# Mutating a nanobody against an Anaerolineales ester cyclase

The starting design is a 123-residue nanobody that sits against an ester cyclase from an Anaerolineales bacterium, using all three CDRs and part of its framework.

Target sequence: MTPEEKMALVKGLILSRDVEAARQHPGLAEEIPMLQMLAIAFSDVEVAVPLQFCDGDWVATQAIYHQTHTGSFMGIPATNKRIKTEVLMFHRVVDGKIVQQHSQANSAEMMGELGALRRFDH

Starting nanobody: QVQLVESGGGLVQAGGSLRLSCAASGSIFSINAMGWYRQAPGKERELVAAIWGRDNIYYADSVKGRFTISRDNAKNTVYLQMNSLKPEDTAVYYCNFGVLFPLPDGPTVEDYWGKGTPVTVSS

Structure prediction before any mutation:
Amino acid sequence: MTPEEKMALVKGLILSRDVEAARQHPGLAEEIPMLQMLAIAFSDVEVAVPLQFCDGDWVATQAIYHQTHTGSFMGIPATNKRIKTEVLMFHRVVDGKIVQQHSQANSAEMMGELGALRRFDH
Amino acid sequence: QVQLVESGGGLVQAGGSLRLSCAASGSIFSINAMGWYRQAPGKERELVAAIWGRDNIYYADSVKGRFTISRDNAKNTVYLQMNSLKPEDTAVYYCNFGVLFPLPDGPTVEDYWGKGTPVTVSS
Repeated sequence: MTPEEKMALVKGLILSRDVEAARQHPGLAEEIPMLQMLAIAFSDVEVAVPLQFCDGDWVATQAIYHQTHTGSFMGIPATNKRIKTEVLMFHRVVDGKIVQQHSQANSAEMMGELGALRRFDH
Repeated sequence: QVQLVESGGGLVQAGGSLRLSCAASGSIFSINAMGWYRQAPGKERELVAAIWGRDNIYYADSVKGRFTISRDNAKNTVYLQMNSLKPEDTAVYYCNFGVLFPLPDGPTVEDYWGKGTPVTVSS
């Protein structure tokens, strides 16, 4: 695959948020439960990819998510707040498959926006 | 059905350390989110630390640098190492697990809570 084809593969998965397409990639297997959890917790999701780079097998991607907290997340009931989350991702692409993935989100900003100091009733 | 059991609480002097554990048992499908909350008398329950997905970790500002969350997925267990304890850390500590359940119409997430383990830090 060309660098452009590797970047397009990764970007397509990020923008579509298609869990079944993600299952076709061995390097994403451990992330599937998290992707399902996020899909339950957040709705009205808008995703942008402002920056992407490719070097060898590795694709680096900046993704910006705008989404509404409409389901439970980490024991925090729906707040209906619109939040912005930045995720930086690295994907290793070999023979048209993602075989490895790493990511980091701005978790402190995200949890601050959700109001992590909240009363939780059972 | 999932049951959570906390352990490791107790009485400790300021500056001391405790290690909390929380193990899940029962009908476990997929645990992808684990956290520790605390509630001091007369205060709201607050999120202290959380771990989700592969590499996502959160700490409350009041515990950063002193507390470490970790997990053992093979044992369905989450840990909280609490160092340099202060009297302000006195609370009942609760674990929370987000458990993903498959259903015919798609998966759901259920939140499970432990009964709580008291921690008292004396000056």

Structures and outcomes alike are computed, not measured, with each effect coming from a comparison of predicted interfaces. Numbering runs sequentially along each chain and follows no antibody scheme.

In CDR2, W52 lies in a largely hydrophobic patch formed by target M34, M37, F73, M74, S107 and M111. Nearby, binder Y58 rests on target A108 and M111, and binder R54 forms a salt bridge with target E30. CDR1 meets target P33 and M74, while CDR3 lies along the helix carrying target Q36, M37 and I40. Framework residues Y37 and L47 hydrogen-bond to the target's backbone.

## Design 1: P107→I and T108→Y

When P107→I and T108→Y are introduced into the starting design, predicted binding declines. In CDR3, proline rests against target Q36, whereas isoleucine only grazes Q36 and I40. Tyrosine gets no more purchase on target I40 than threonine does, so the extra bulk seems to buy nothing.

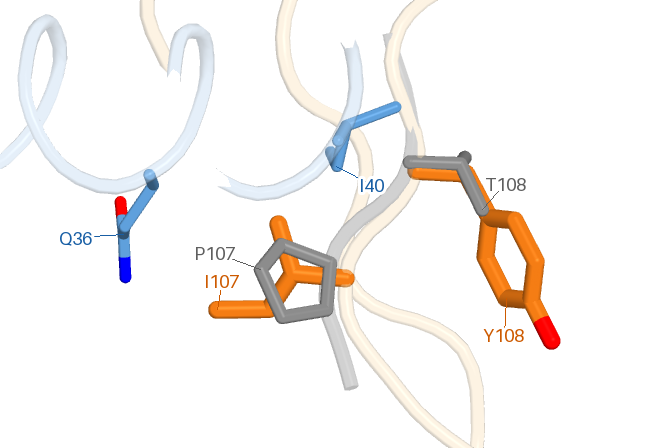
P107→I and T108→Y near target Q36 and I40, with old side chains gray, new ones orange and target residues blue. Only one of the repeated predictions is pictured each time, with dashes for its possible hydrogen bonds; the text goes by what most predictions agree on, which may be fewer bonds.

## Design 2: R54→K and D55→G

Predicted binding under R54→K and D55→G is roughly preserved. Lysine keeps the salt bridge to target E30 and the hydrogen bond to the target Q101 backbone, suggesting that either positive side chain can serve. Binder D55 has only glancing contacts to lose. With no clear gain, the starting design remains the running best.

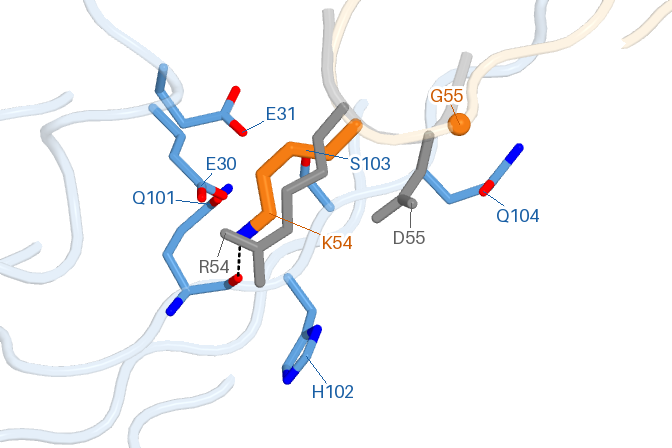
R54→K and D55→G beside target E30, E31 and Q101 through Q104.

## Design 3: W52→L, Y58→W and D111→E

Modelling of W52→L, Y58→W and D111→E places them below the running best. The original residues cover the hydrophobic patch and, through binder D111, hydrogen-bond to target S72. The mutant cannot be placed reliably, so there are no new contacts to interpret. Losing the large ring at 52 is one plausible cause.

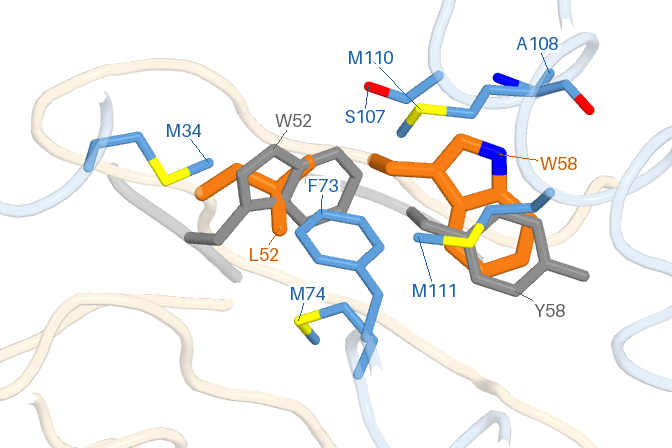
W52→L and Y58→W with target M34, F73, M74, A108 and M111.

## Design 4: N96→I

Within the binder, the N96→I change greatly increases predicted affinity. Asparagine, at the base of CDR3, only brushes target M74 and G75, while isoleucine settles against M74. A branched hydrocarbon probably suits that methionine better than an amide, which is costly to bury without polar partners.

Elsewhere, binder N56 gains a hydrogen bond to target S107, and binder D111 gains one to the target G75 backbone, although W52 loses contact with target M74. I96 is carried forward.

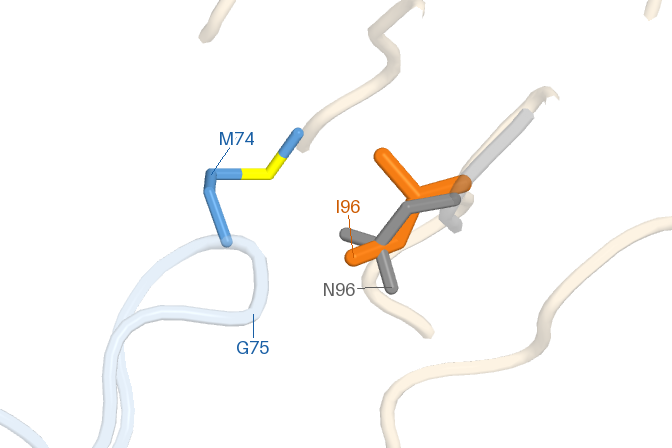
N96→I next to target M74 and G75.

## Design 5: G53→D, Y58→W and T108→Q

Per the model, combining G53→D, Y58→W and T108→Q probably impairs recognition severely. Where glycine has no side chain, D53 puts a negative charge near target E31, and binder R54 loses its salt bridge to target E30. Repulsion is a likely explanation, though it is not tested alone. W58 adds contact with target A116, and position 108 stays peripheral.

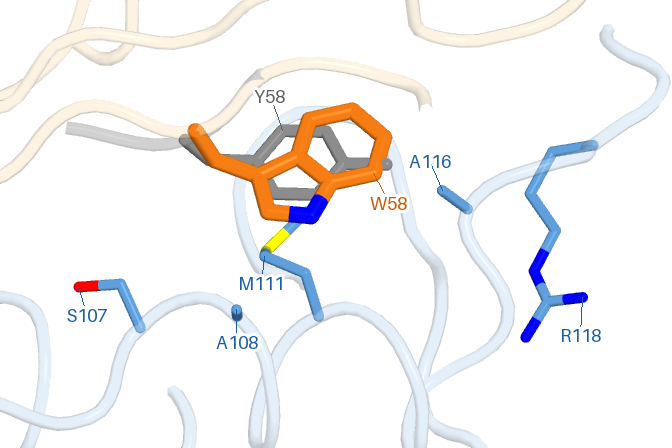
Y58→W among target S107, A108, M111, A116 and R118.

## Design 6: A33→M and Y58→I

With A33→M and Y58→I, predicted binding comes out weaker than for the running best. Alanine in CDR1 touches target M37 and M74, but the longer methionine keeps only M74. I58 trades target M111 for S107. Binder W52 regains target M74 but loses M110 and M111, and binder N56 loses its hydrogen bond. CDR2 appears to shift, and either mutation could be responsible.

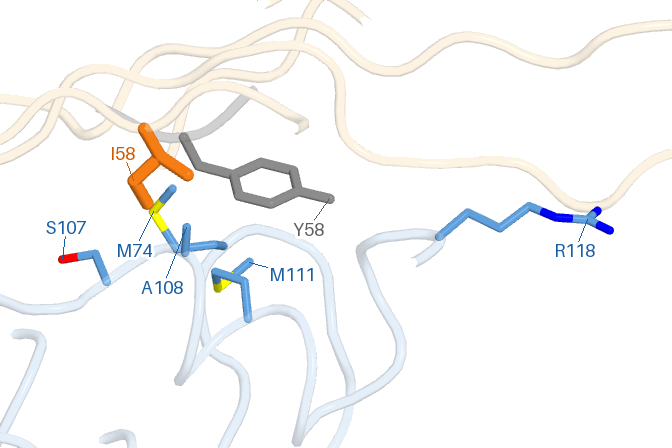
Y58→I with target M74, S107, A108, M111 and R118.

## Design 7: N32→D, D55→Y and Y58→F

When N32→D, D55→Y and Y58→F enter the running best, predicted binding improves. D55 hardly reaches the target, whereas Y55 lies along the strand at target Q101, H102 and S103, hydrogen-bonding to H102 and the Q101 backbone. D32 keeps asparagine's contacts and sits more closely against target M34. F58 still covers target A108 and M111 without the hydroxyl.

Y55 shows the biggest change in contacts, but the gain belongs to the set, and all three are carried forward.

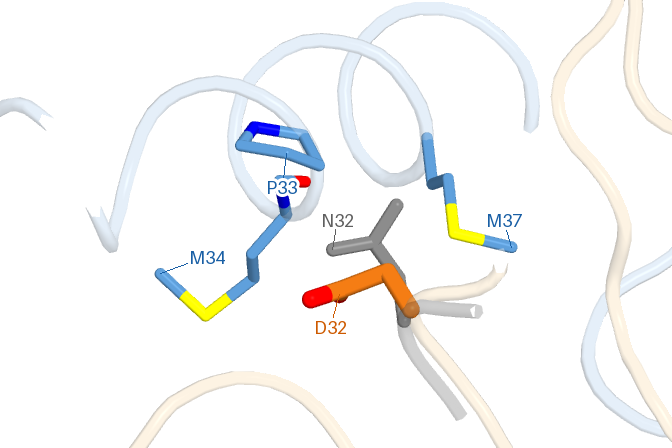
N32→D beside target P33, M34 and M37.

## Design 8: S30→V and F58→I

Computed binding under S30→V and F58→I is improved. Valine turns a glancing CDR1 contact with target P33 into a proper one, a natural pairing of nonpolar surfaces. I58 holds target A108 and M111 and adds S107. Framework L47 also settles onto target A116 and L117, while binder D32 loses its hydrogen bond to the target M34 backbone.

Both mutations join the running best. Since I58 is acceptable here, A33→M becomes the likelier culprit in design 6, although the backgrounds differ.

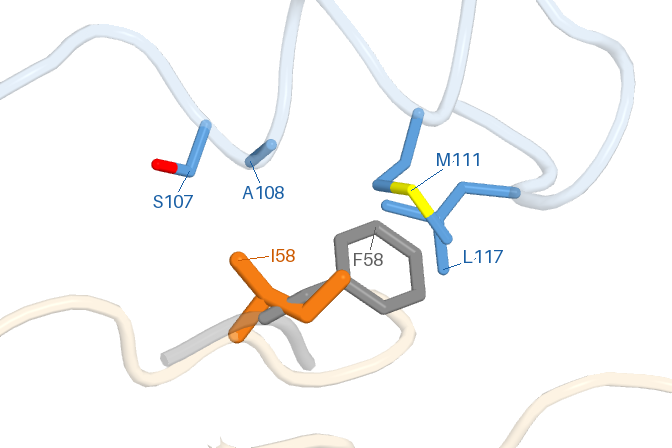
F58→I among target S107, A108, M111 and L117.

## Design 9: A33→Y and D111→W

Modelling of A33→Y with D111→W places the pair far below the running best. Binder A33 fits against target M37 and M74, while binder D111 touches M74 and hydrogen-bonds to target S72 and the G75 backbone. Large aromatics may crowd this area, but the mutant has no trustworthy placement against which to check that.

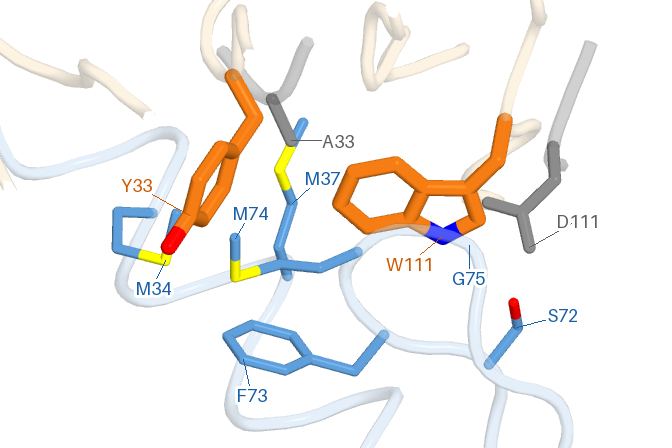
A33→Y and D111→W around target M34, M37 and S72 through G75.

## Design 10: D32→N and W52→F

Together, the D32→N and W52→F changes sharply decrease the binder's predicted affinity. N32 keeps target P33 and M34 and adds M37. The smaller ring at 52 picks up target M74 but gives up M34 and M110, and binder Y55 loses its hydrogen bond to target H102. Tryptophan may help position the rest of CDR2 as well as covering the patch.

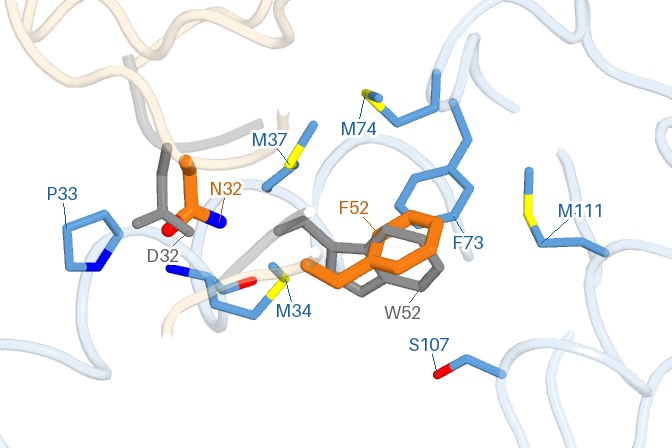
D32→N and W52→F with target P33, M34, F73, M74 and M111.

## Design 11: G35→F and Y55→T

Per the model, G35→F with Y55→T probably does serious harm to recognition. Binder G35 lies just within reach of target M74, where a phenyl ring may not fit, and threonine seems too short to replace tyrosine along the target strand. Both ideas are guesses, because the mutant's placement is unreliable.

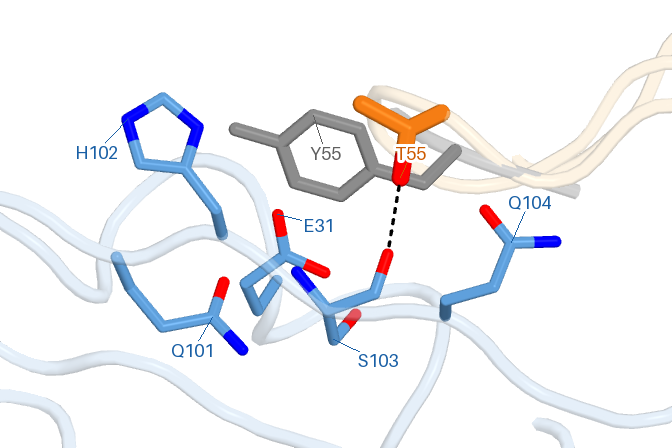
Y55→T near target E31 and Q101 through Q104.

## Design 12: R54→H, N56→F and I58→L

With R54→H, N56→F and I58→L, modelled binding comes out much weaker than for the running best. Histidine, shorter and mostly neutral, hydrogen-bonds to target E30 but loses the salt bridge and the bond to target Q101. F56 exchanges a hydrogen bond to target S107 for contact with A105, and L58 also leaves S107. The combined loss of polar anchors is a plausible cause.

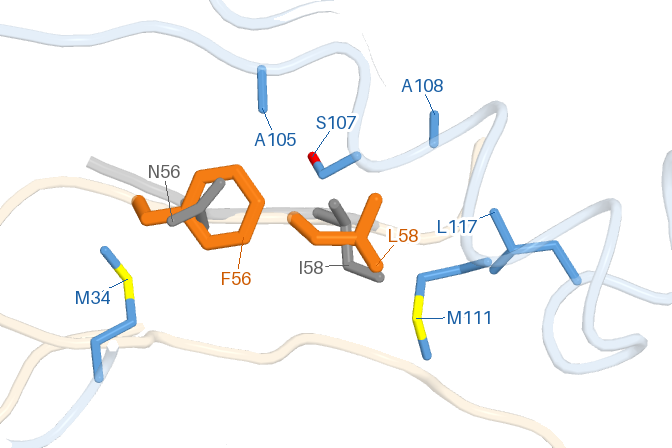
N56→F and I58→L around target A105, S107, A108 and M111.

## Design 13: W52→F

When W52→F alone is introduced into the running best, predicted binding declines. Phenylalanine again gains target M74 while losing M34 and M110, and binder R54, Y55 and N56 each lose an interaction. This isolates a preference for tryptophan, probably because its larger ring spans more of the patch. The steeper fall in design 10 suggests that D32 also helps, at least alongside F52.

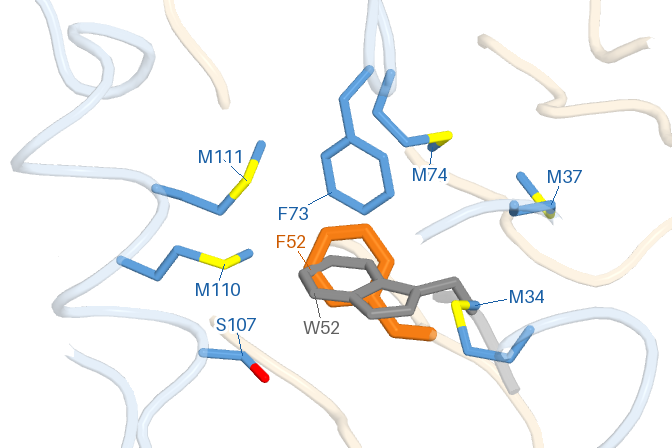
W52→F among target M34, F73, M74, M110 and M111.

## Design 14: L100→R

Predicted binding under L100→R is badly impaired. In CDR3, leucine leans on target Q36. Arginine keeps that contact, adds a hydrogen bond and reaches target I40, so the local contacts do not explain the drop. The cost may lie in CDR1, where V30 loses target P33 and D32 loses target M34.

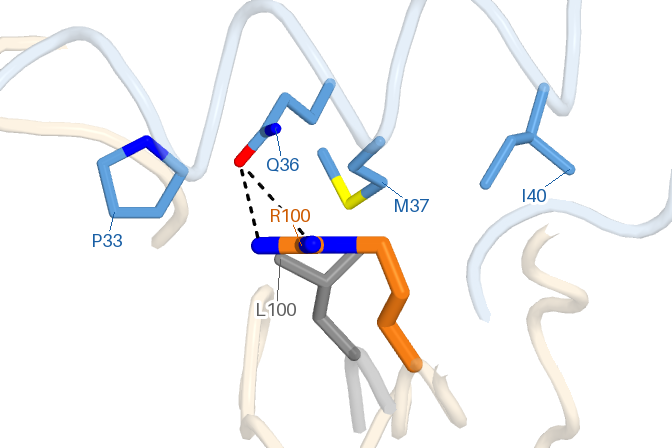
L100→R beside target P33, Q36, M37 and I40.

## Design 15: W52→V and Y55→K

Modelling of W52→V and Y55→K puts them far below the running best. Of tryptophan's partners, valine retains only target M34. Lysine merely skims target H102 and makes neither of tyrosine's hydrogen bonds. Removing both broad rings probably strips away much of CDR2's contact surface.

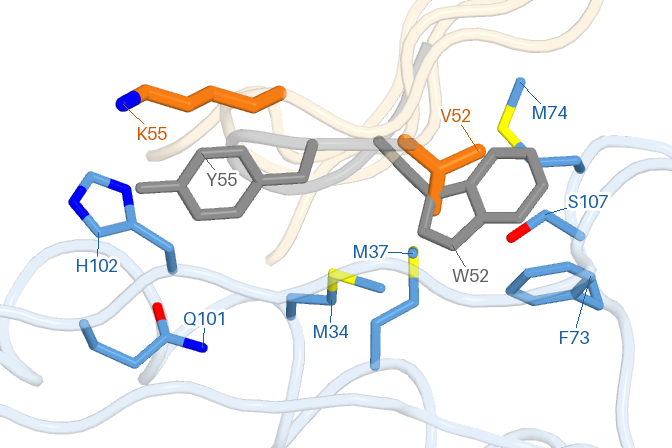
W52→V and Y55→K with target M34, F73, Q101, H102 and S107.

## Design 16: L100→D

The L100→D change greatly decreases the binder's expected affinity. Aspartate scarcely reaches target Q36, and binder D32 again loses target M34. A short, strongly hydrated side chain seems a poor substitute for leucine against this largely nonpolar helix face.

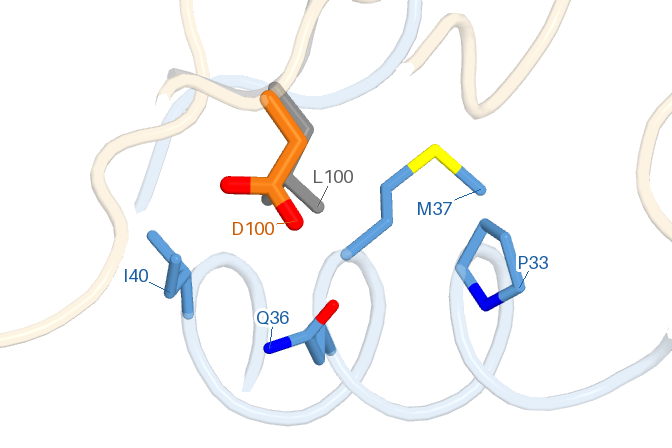
L100→D beside target P33, Q36, M37 and I40.

## Design 17: A33→L

Per the model, A33→L probably impairs recognition severely. Like methionine earlier, leucine keeps target M74 but loses M37. Binder N56, I58 and D111 also lose contacts, as though the extra volume props the interface open. That reading fits the designs carrying methionine and tyrosine here too.

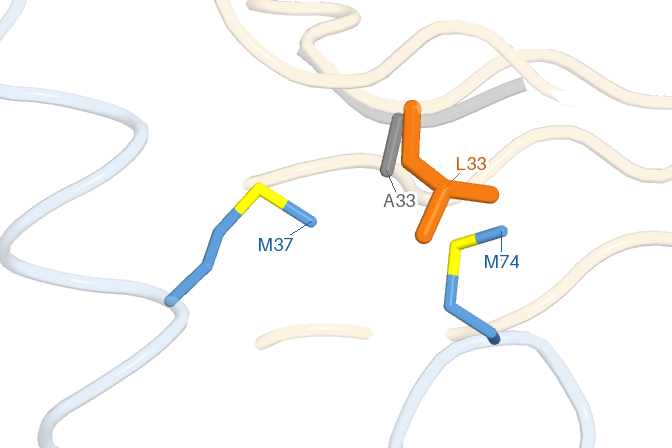
A33→L next to target M37 and M74.

## Design 18: D32→E and L100→K

With D32→E and L100→K, predicted binding comes out weaker than for the running best. E32 keeps target P33 but trades M34 for M37. K100 hydrogen-bonds to target Q36 without leucine's close packing. The two effects cannot be separated, but the result is consistent with the other charged replacements at 100.

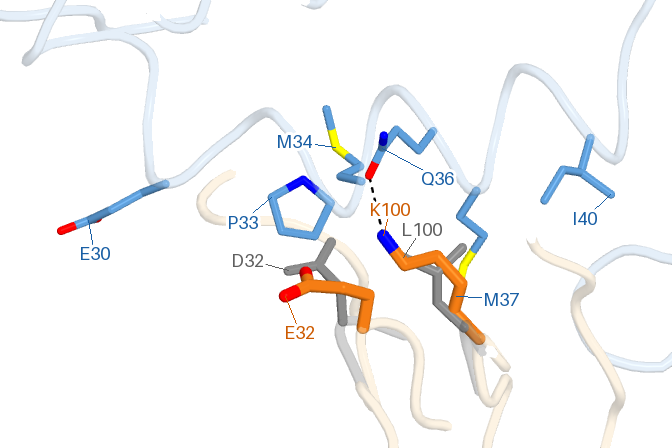
D32→E and L100→K near target P33, M34, Q36 and M37.

## The overall best and what this target wants

The overall best is design 8, which carries S30→V, N32→D, D55→Y, Y58→I and N96→I. It is predicted to bind far better than the start, and its interface is modelled with confidence.

Final nanobody: QVQLVESGGGLVQAGGSLRLSCAASGSIFVIDAMGWYRQAPGKERELVAAIWGRYNIIYADSVKGRFTISRDNAKNTVYLQMNSLKPEDTAVYYCIFGVLFPLPDGPTVEDYWGKGTPVTVSS

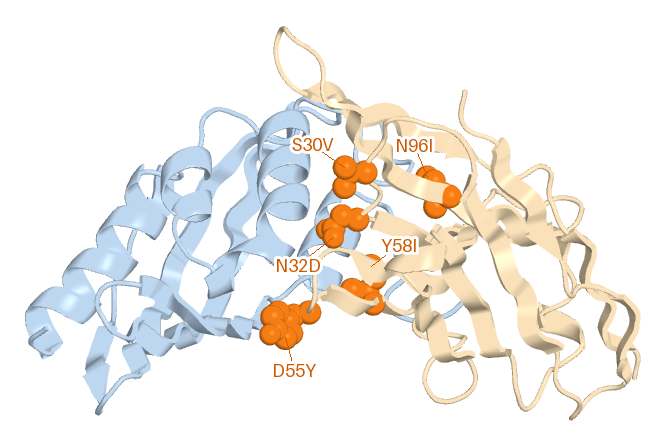
The final complex, with the target pale blue, the binder pale orange and side chains that differ from the start as orange spheres.

The predictions favor a close nonpolar fit to the target's methionine-rich surface. On the binder, that means tryptophan at 52, isoleucine at 96 against target M74, and a small alanine at 33. Leucine at 100 suits the helix face, and V30 and I58 are favored as a pair.

Around that core, they favor a positive residue at 54 facing target E30, and Y55 along the target strand, which arrives in the same step as D32. The best design also keeps hydrogen bonds from binder N56 to target S107 and from binder D111 to target S72 and G75.

They argue against shrinking binder position 52, enlarging 33 or putting either charge at 100. Less certainly, they also disfavor an acid at 53 beside target E31.